The target is the bacterial ribonuclease VapC.

Target sequence: MSVLLDTNVILYAILEDGTEKARIAEDLLLNRECHISVQTLNEALHTLRRKSHLSLDEIGELLSDIRSLCVVHDLTEAVWKRGWAIVERYGLQTYDSMIVACAIENDLEKVLSEDMHNGLRVFDMTVIHNPFVREPG

Starting minibinder: MTAAEHHHEYLRRGLRRLSAELLARLEAGLLDPELIDRYLAQFFDEFKVSAAESAAANGYIVDAAQARQNERDTEHALRFLRRFLLMRLQ

A model of the two together, with the target as the first chain:
């Protein structure tokens, strides 16, 4: 089943080797059809430059790993318009709304995120799910 | 769909199958770092041929620059899988 990943999921997979969240994120990247917005790549780049000691070359290698594992979607005007509707109706933070909009505009029924409202259905078109919570069904 | 997108889709399918197989062997105690490297190298060599055949069968033209990018993408994906498996051995 195809899923869209939020930035923090990507960061766990590439920065936090050996942690439980890193293992969950790595398993998702290897065993699910993973999608990301180009916005997620931009946010990951920003975070890696600000919060790590990695060189630009090392960051490029890590992001190339992600780009090889994921379907990457452009941030189009259509996605932006959908994100605006999500802000208006659901009150999500701006960047979160654009990520969810990317999922909707690309027919992805699930968004995996640690920080968004776990379980929220958005326009009955996609569901936000926290992959790090081990709750039975 | 572009030739690059075709390669990525084909790679993700092959990688998913390889990952599942190797994780099962790891959980059964049947992998070590040397075997991991051998299986990944074997996949790389075989996948290069099968991916080129798949692209041709689906009508994609893959020039030399795209072929080099396809190989780099495959190398990046396998590098990620290798790290995942090695961390799980610990």

All the structures and binding effects we discuss are predicted by computation, and none has been measured.

## Mutant 1

Our first parent is the starting binder, and swapping His76→Ser and Phe84→Tyr is predicted to diminish binding. Both sit in helix 3. Tyr84 keeps the old ring's contacts and adds a hydrogen bond to target Asp27. Ser76 bonds to target Ser64, but gives up histidine's contact with Glu61 and hydrogen bond to Asp65. That loss may outweigh the gains, though we cannot separate the swaps.

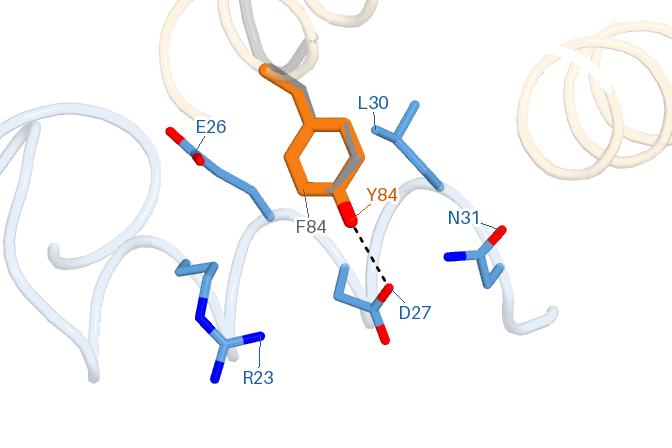
Phe84→Tyr, with the old side chain gray, the new one orange, and target residues including Glu26, Asp27 and Leu30 blue. The close-ups each come from a single predicted structure, whose polar contacts are dashed; the description keeps to bonds found in a majority of the models.

## Mutant 2

Next come Arg12→Ile in helix 1 and Met87→Leu in helix 3, and predicted binding diminishes. Ile12 still rests against target Leu69, but Leu87 only grazes target Asp17, where methionine made fuller contact. Binder Ser19 also loses its hydrogen bond to target Asn31. Perhaps these branched replacements lack the necessary reach.

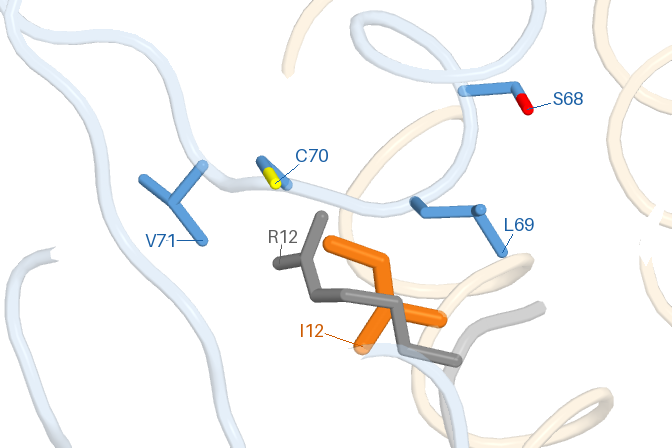
Arg12→Ile beside target Leu69, Cys70 and Val71.

## Mutant 3

Together, Arg16→Asn, Ala77→His and Arg83→Val are predicted to diminish binding sharply. In the parent, Arg16 meets target Asn31, Ala77's backbone bonds to target Ser68, and Arg83 engages target Asp17 and the backbone of Ala13. The mutant cannot be placed reliably, so we can only infer that valine forfeits polar contacts or histidine crowds a close approach.

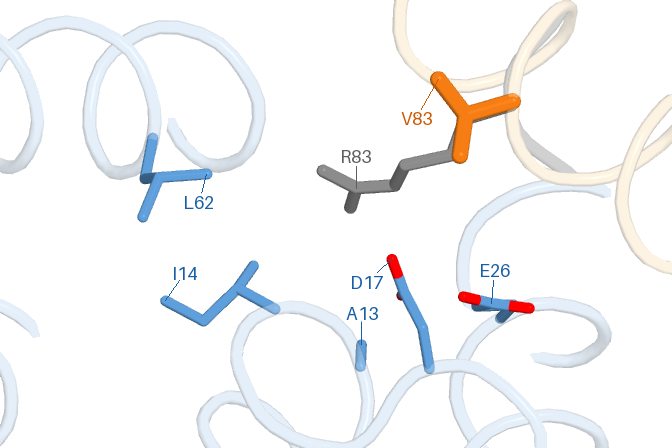
Arg83→Val laid onto the parent's pose, near target Ala13, Asp17 and Glu26.

## Mutant 4

Pairing His76→Ser with Phe80→Ala is expected to diminish binding. The parent's Phe80 spreads across a largely hydrophobic target patch of Ala13, Glu26, Leu29, Leu30 and Leu69. Alanine reaches only Asp65 and Leu69, probably leaving that patch underfilled. Ser76 again lacks the hydrogen bond to target Asp65, so either swap could contribute.

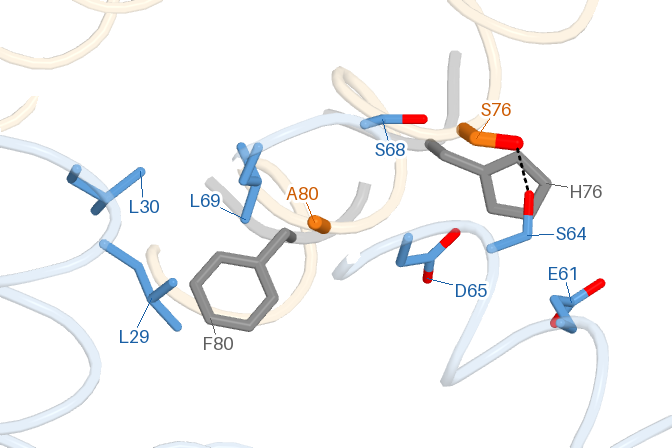
Phe80→Ala and His76→Ser facing target Leu29, Leu30, Ser64, Asp65 and Leu69.

## Mutant 5

With Arg12→Tyr, Arg16→Lys and Phe80→Met, predicted binding diminishes greatly. The parent's arginines lie against target Leu69 and Asn31, but the mutant's placement is too uncertain to read new contacts. Flexible methionine may cover the target's leucine patch less well than a flat ring does.

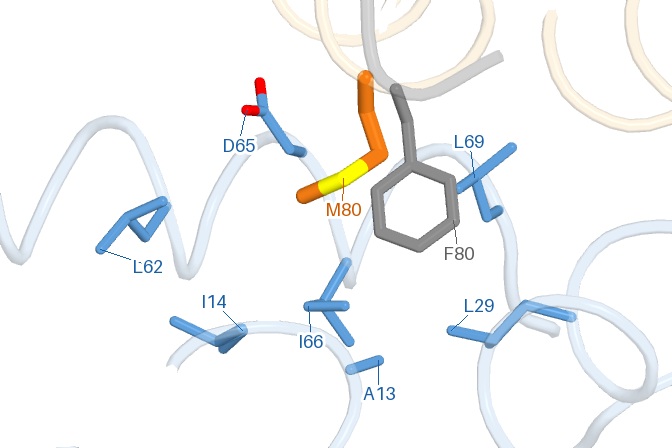
Phe80→Met among target Ala13, Leu29 and Leu69.

## Mutant 6

A single swap near the end of helix 3, Arg88→Tyr, is predicted to diminish binding. You might expect otherwise, since Arg88 lies against target Arg23, another positive charge. But tyrosine finds no lasting contact, which suggests that the arginine's contact is worth more than any repulsion costs.

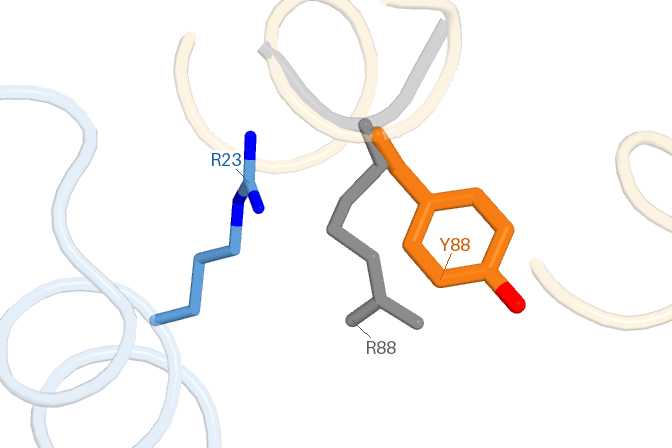
Arg88→Tyr and target Arg23.

## Mutant 7

Now take Leu15→Met with Arg79→Pro, a pair predicted to diminish binding severely. In the parent, Leu15 touches target Leu30, while Arg79 forms salt bridges with target Glu61 and Asp65. No dependable arrangement emerges for the mutant. Proline is the natural suspect, since it removes the charge and can disrupt helix 3.

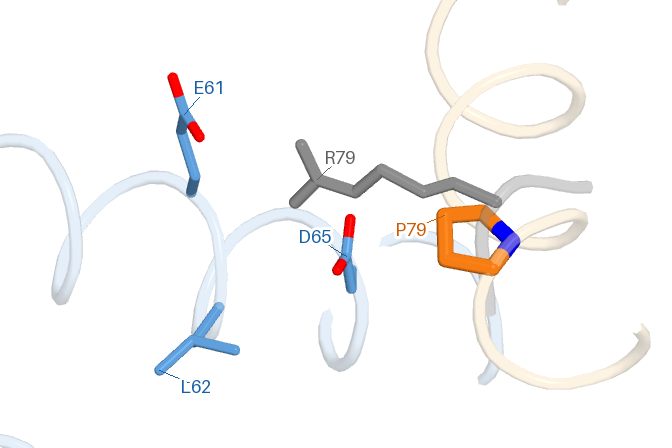
Arg79→Pro opposite target Glu61, Leu62 and Asp65.

## Mutant 8

Combining Arg12→Leu with Arg88→Tyr strongly diminishes computed binding. Leu12 retains contact with target Leu69, Tyr88 merely brushes target Arg23, and binder Ser19 loses its bond to target Asn31. The drop exceeds that for Arg88→Tyr alone, suggesting that Arg12 supplies something beyond hydrophobic contact.

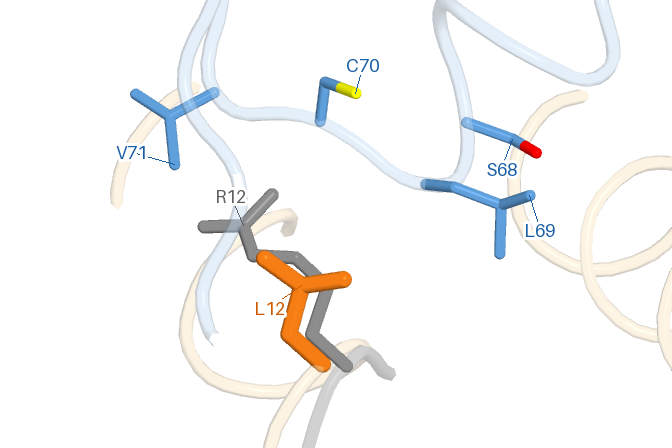
Arg12→Leu near target Ser68, Leu69 and Cys70.

## Mutant 9

Leu23→Gln in helix 1 and Arg83→Lys in helix 3 are predicted to boost binding. Leu23 has no regular partner, whereas Gln23 hydrogen-bonds to target Asn31. Lys83 keeps the bond to target Ala13's backbone and moves the salt bridge from Asp17 to Glu26, which binder Arg88 now engages too. These polar gains plausibly outweigh contacts lost by binder Leu15, Arg16 and Ser19. We carry both swaps into the new parent.

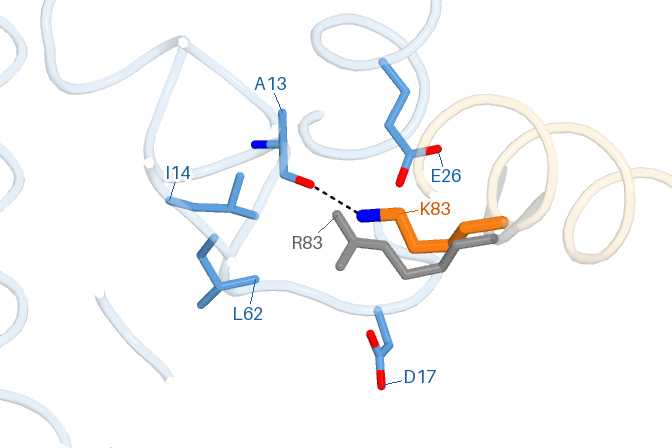
Arg83→Lys with target Ala13, Asp17 and Glu26.

## Mutant 10

For His76→Ala with Arg79→Phe, the prediction is greatly diminished binding. Both parent residues engage target Glu61 and Asp65, and neither new side chain can offer these acids a hydrogen bond or a positive charge. That is a likely explanation, although we have no trustworthy model of the bound mutant.

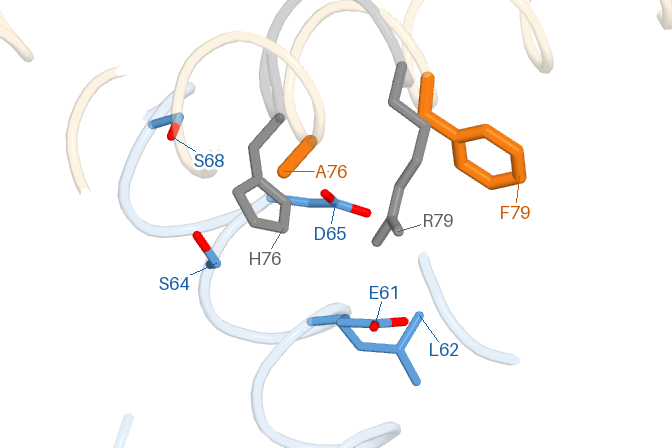
His76→Ala and Arg79→Phe across from target Glu61, Ser64 and Asp65.

## Mutant 11

Here His8→Ser, Leu81→Pro and Phe84→Tyr are predicted to diminish binding steeply. The parent's His8 only skims target Arg67, while Leu81 and Phe84 both cover target Leu30. The mutant's position is unresolved, but proline could distort helix 3 just where it meets this hydrophobic surface.

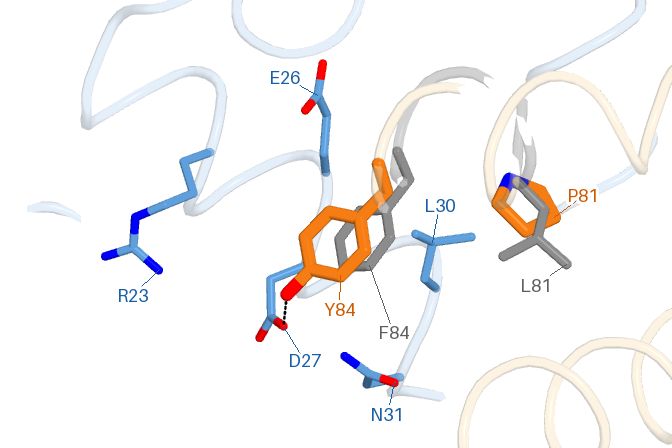
Phe84→Tyr and Leu81→Pro near target Glu26, Asp27 and Leu30.

## Mutant 12

Leu15→Met, Phe84→Lys and Arg88→Phe leave predicted binding about unchanged, so the parent stays. Met15 remains marginal, and Lys84 preserves the ring's contacts with target Glu26 and Leu30, presumably through its hydrocarbon stem. Phe88 loses hold of target Arg23 and Glu26. Meanwhile, binder Arg16 and Ser19 replace Gln23 at target Asn31, which may compensate.

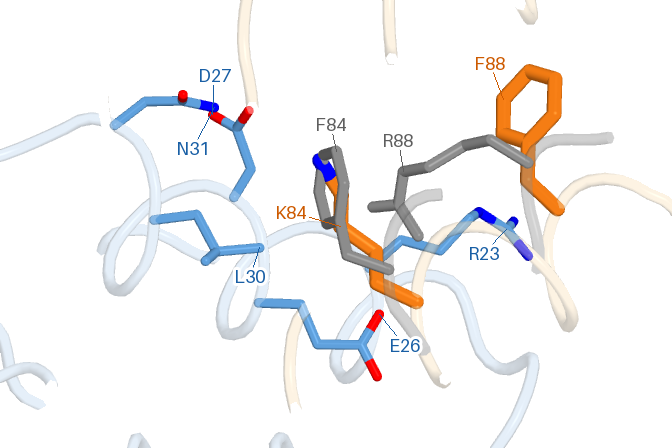
Phe84→Lys and Arg88→Phe beside target Arg23, Glu26 and Leu30.

## Mutant 13

On its own, Arg88→Lys is predicted to diminish binding. This parent's Arg88 bonds to the backbone of target Arg23 and forms a salt bridge with Glu26. Lysine keeps the charge but sustains neither interaction, so arginine's reach and broad hydrogen-bonding tip seem to matter.

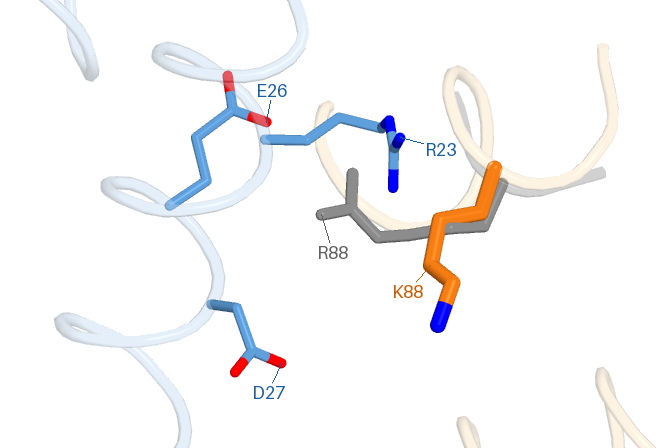
Arg88→Lys with target Arg23, Glu26 and Asp27.

## Mutant 14

The swap Arg79→Thr diminishes modelled binding. Arginine's salt bridges to target Glu61 and Asp65 disappear, along with its bond to the Glu61 backbone, and threonine hardly reaches Asp65. This isolated swap supports the idea that the acidic patch prefers a long, positive partner.

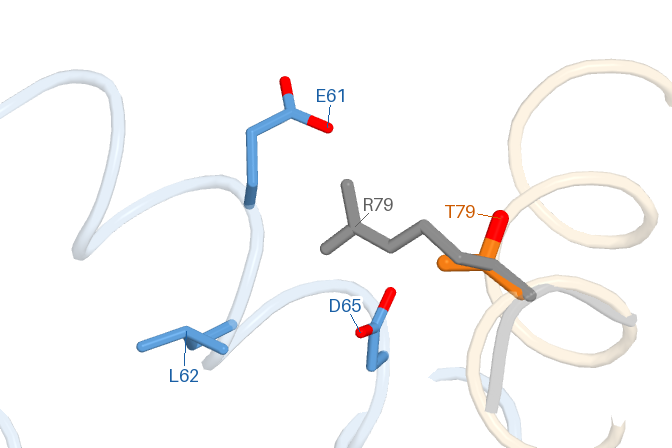
Arg79→Thr facing target Glu61, Leu62 and Asp65.

## Mutant 15

In helix 1, Leu15→Ile is predicted to boost binding. Either side chain makes only glancing contact with target Leu30 and Leu69, so local contacts don't explain it. Elsewhere, binder His8 gains hydrogen bonds to the target backbone at Ser68 and Cys70, and binder Arg16 regains target Asn31, while binder His76 and Arg88 shed some polar contacts. The helices may be settling differently. Ile15 joins the parent.

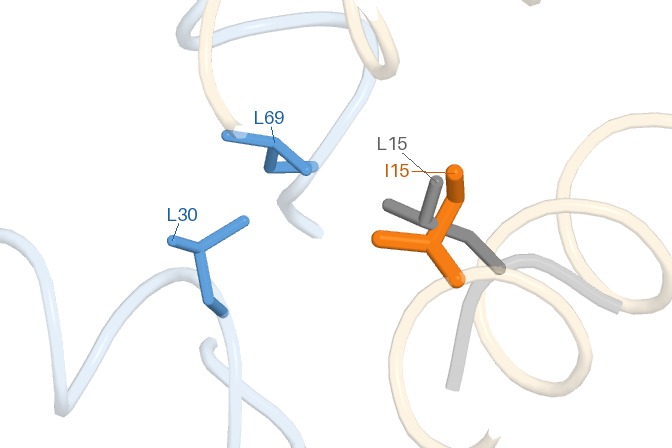
Leu15→Ile near target Leu30 and Leu69.

## Mutant 16

On this parent, His76→Ser with Phe84→Tyr is predicted to diminish binding sharply. Again tyrosine gains a hydrogen bond to target Asp27 while serine loses the one to Asp65. This time binder His8 also loses bonds to the target backbone at Arg67 and Ser68, possibly explaining the larger penalty than in mutant 1.

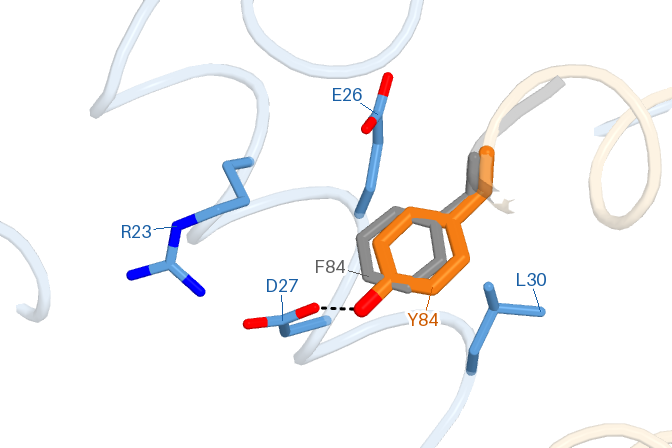
Phe84→Tyr alongside target Glu26, Asp27 and Leu30.

## Mutant 17

With Arg12→Met alone, expected binding diminishes. Both side chains lie along target Leu69, Cys70 and Val71, so the contacts offer no explanation. Losing a positive charge near target Glu33 is one possibility.

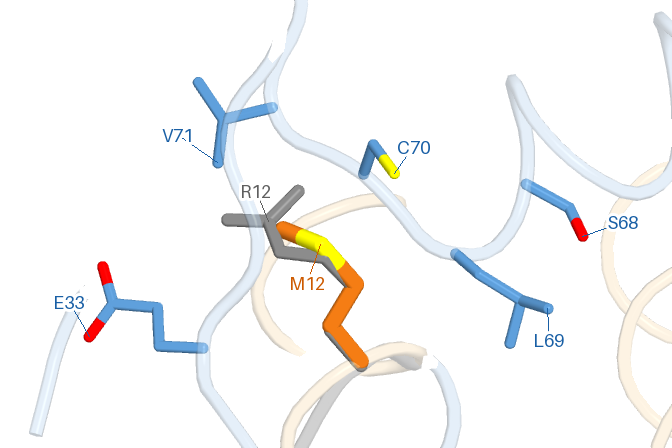
Arg12→Met with target Glu33, Leu69, Cys70 and Val71.

## Mutant 18

Ser19→Tyr, Asp73→Thr and Met87→Gln are together predicted to boost binding. In helix 1, Tyr19 trades serine's hydrogen bond to target Asn31 for one to Asp27, and lies across Asp27, Leu30 and Asn31. In helix 3, Thr73 meets target Ser68 more fully than aspartate does, and Gln87 adds a hydrogen bond to target Asp17. Any of these might offset the losses, which include binder Gln23's bond to target Asn31. We keep all three swaps.

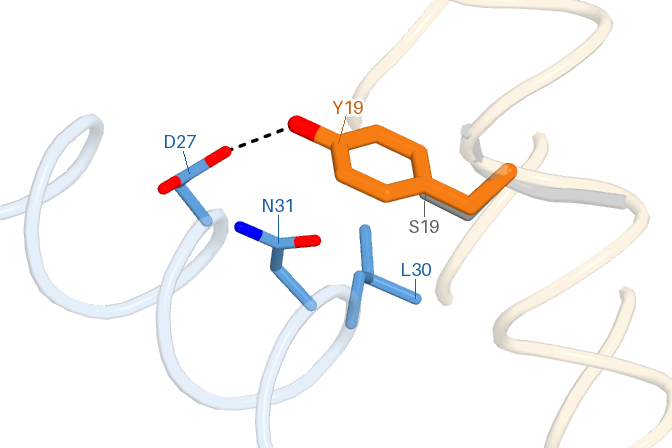
Ser19→Tyr against target Asp27, Leu30 and Asn31.

## What the predictions favor

Mutant 18 ranks best overall, with a confidently modelled interface and predicted binding far above the start. It carries Leu15→Ile, Ser19→Tyr, Leu23→Gln, Asp73→Thr, Arg83→Lys and Met87→Gln.

Final minibinder: MTAAEHHHEYLRRGIRRLYAELQARLEAGLLDPELIDRYLAQFFDEFKVSAAESAAANGYIVDAAQARQNERTTEHALRFLRKFLLQRLQ

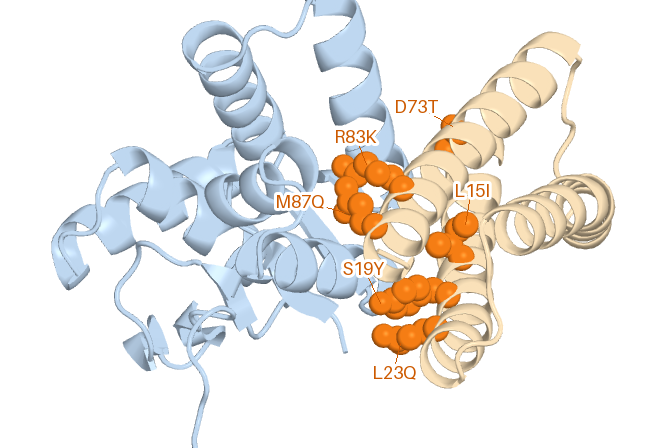
The whole final complex, with the target pale blue, the binder pale orange and side chains that differ from the start as orange spheres.

So what does VapC want from a binder? The predictions favor a hydrophobic center on helix 3, with Phe80 covering target Leu29, Leu30 and Leu69, supported by Leu81 and Phe84. Around it, they favor donors and positive charges facing the target's acids: binder His76 and Arg79 at Glu61 and Asp65, binder Lys83 at Asp17 and Glu26, and binder Gln87 at Asp17. At binder position 88, arginine outperforms lysine and tyrosine, although one combination loses it without a net cost.

On helix 1, they favor arginine at 12 and isoleucine at 15. In the final model, binder Arg12 and Arg16 pair with target Glu33, His8 bonds to the target backbone, and Tyr19 offers both a ring and a hydroxyl. Remember that the swaps at 19, 23, 73, 83 and 87 are supported only in combination.

Finally, the predictions argue against proline within helix 3, against shrinking the side chains at 76, 79 and 80, and against hydrophobic replacements for Arg12.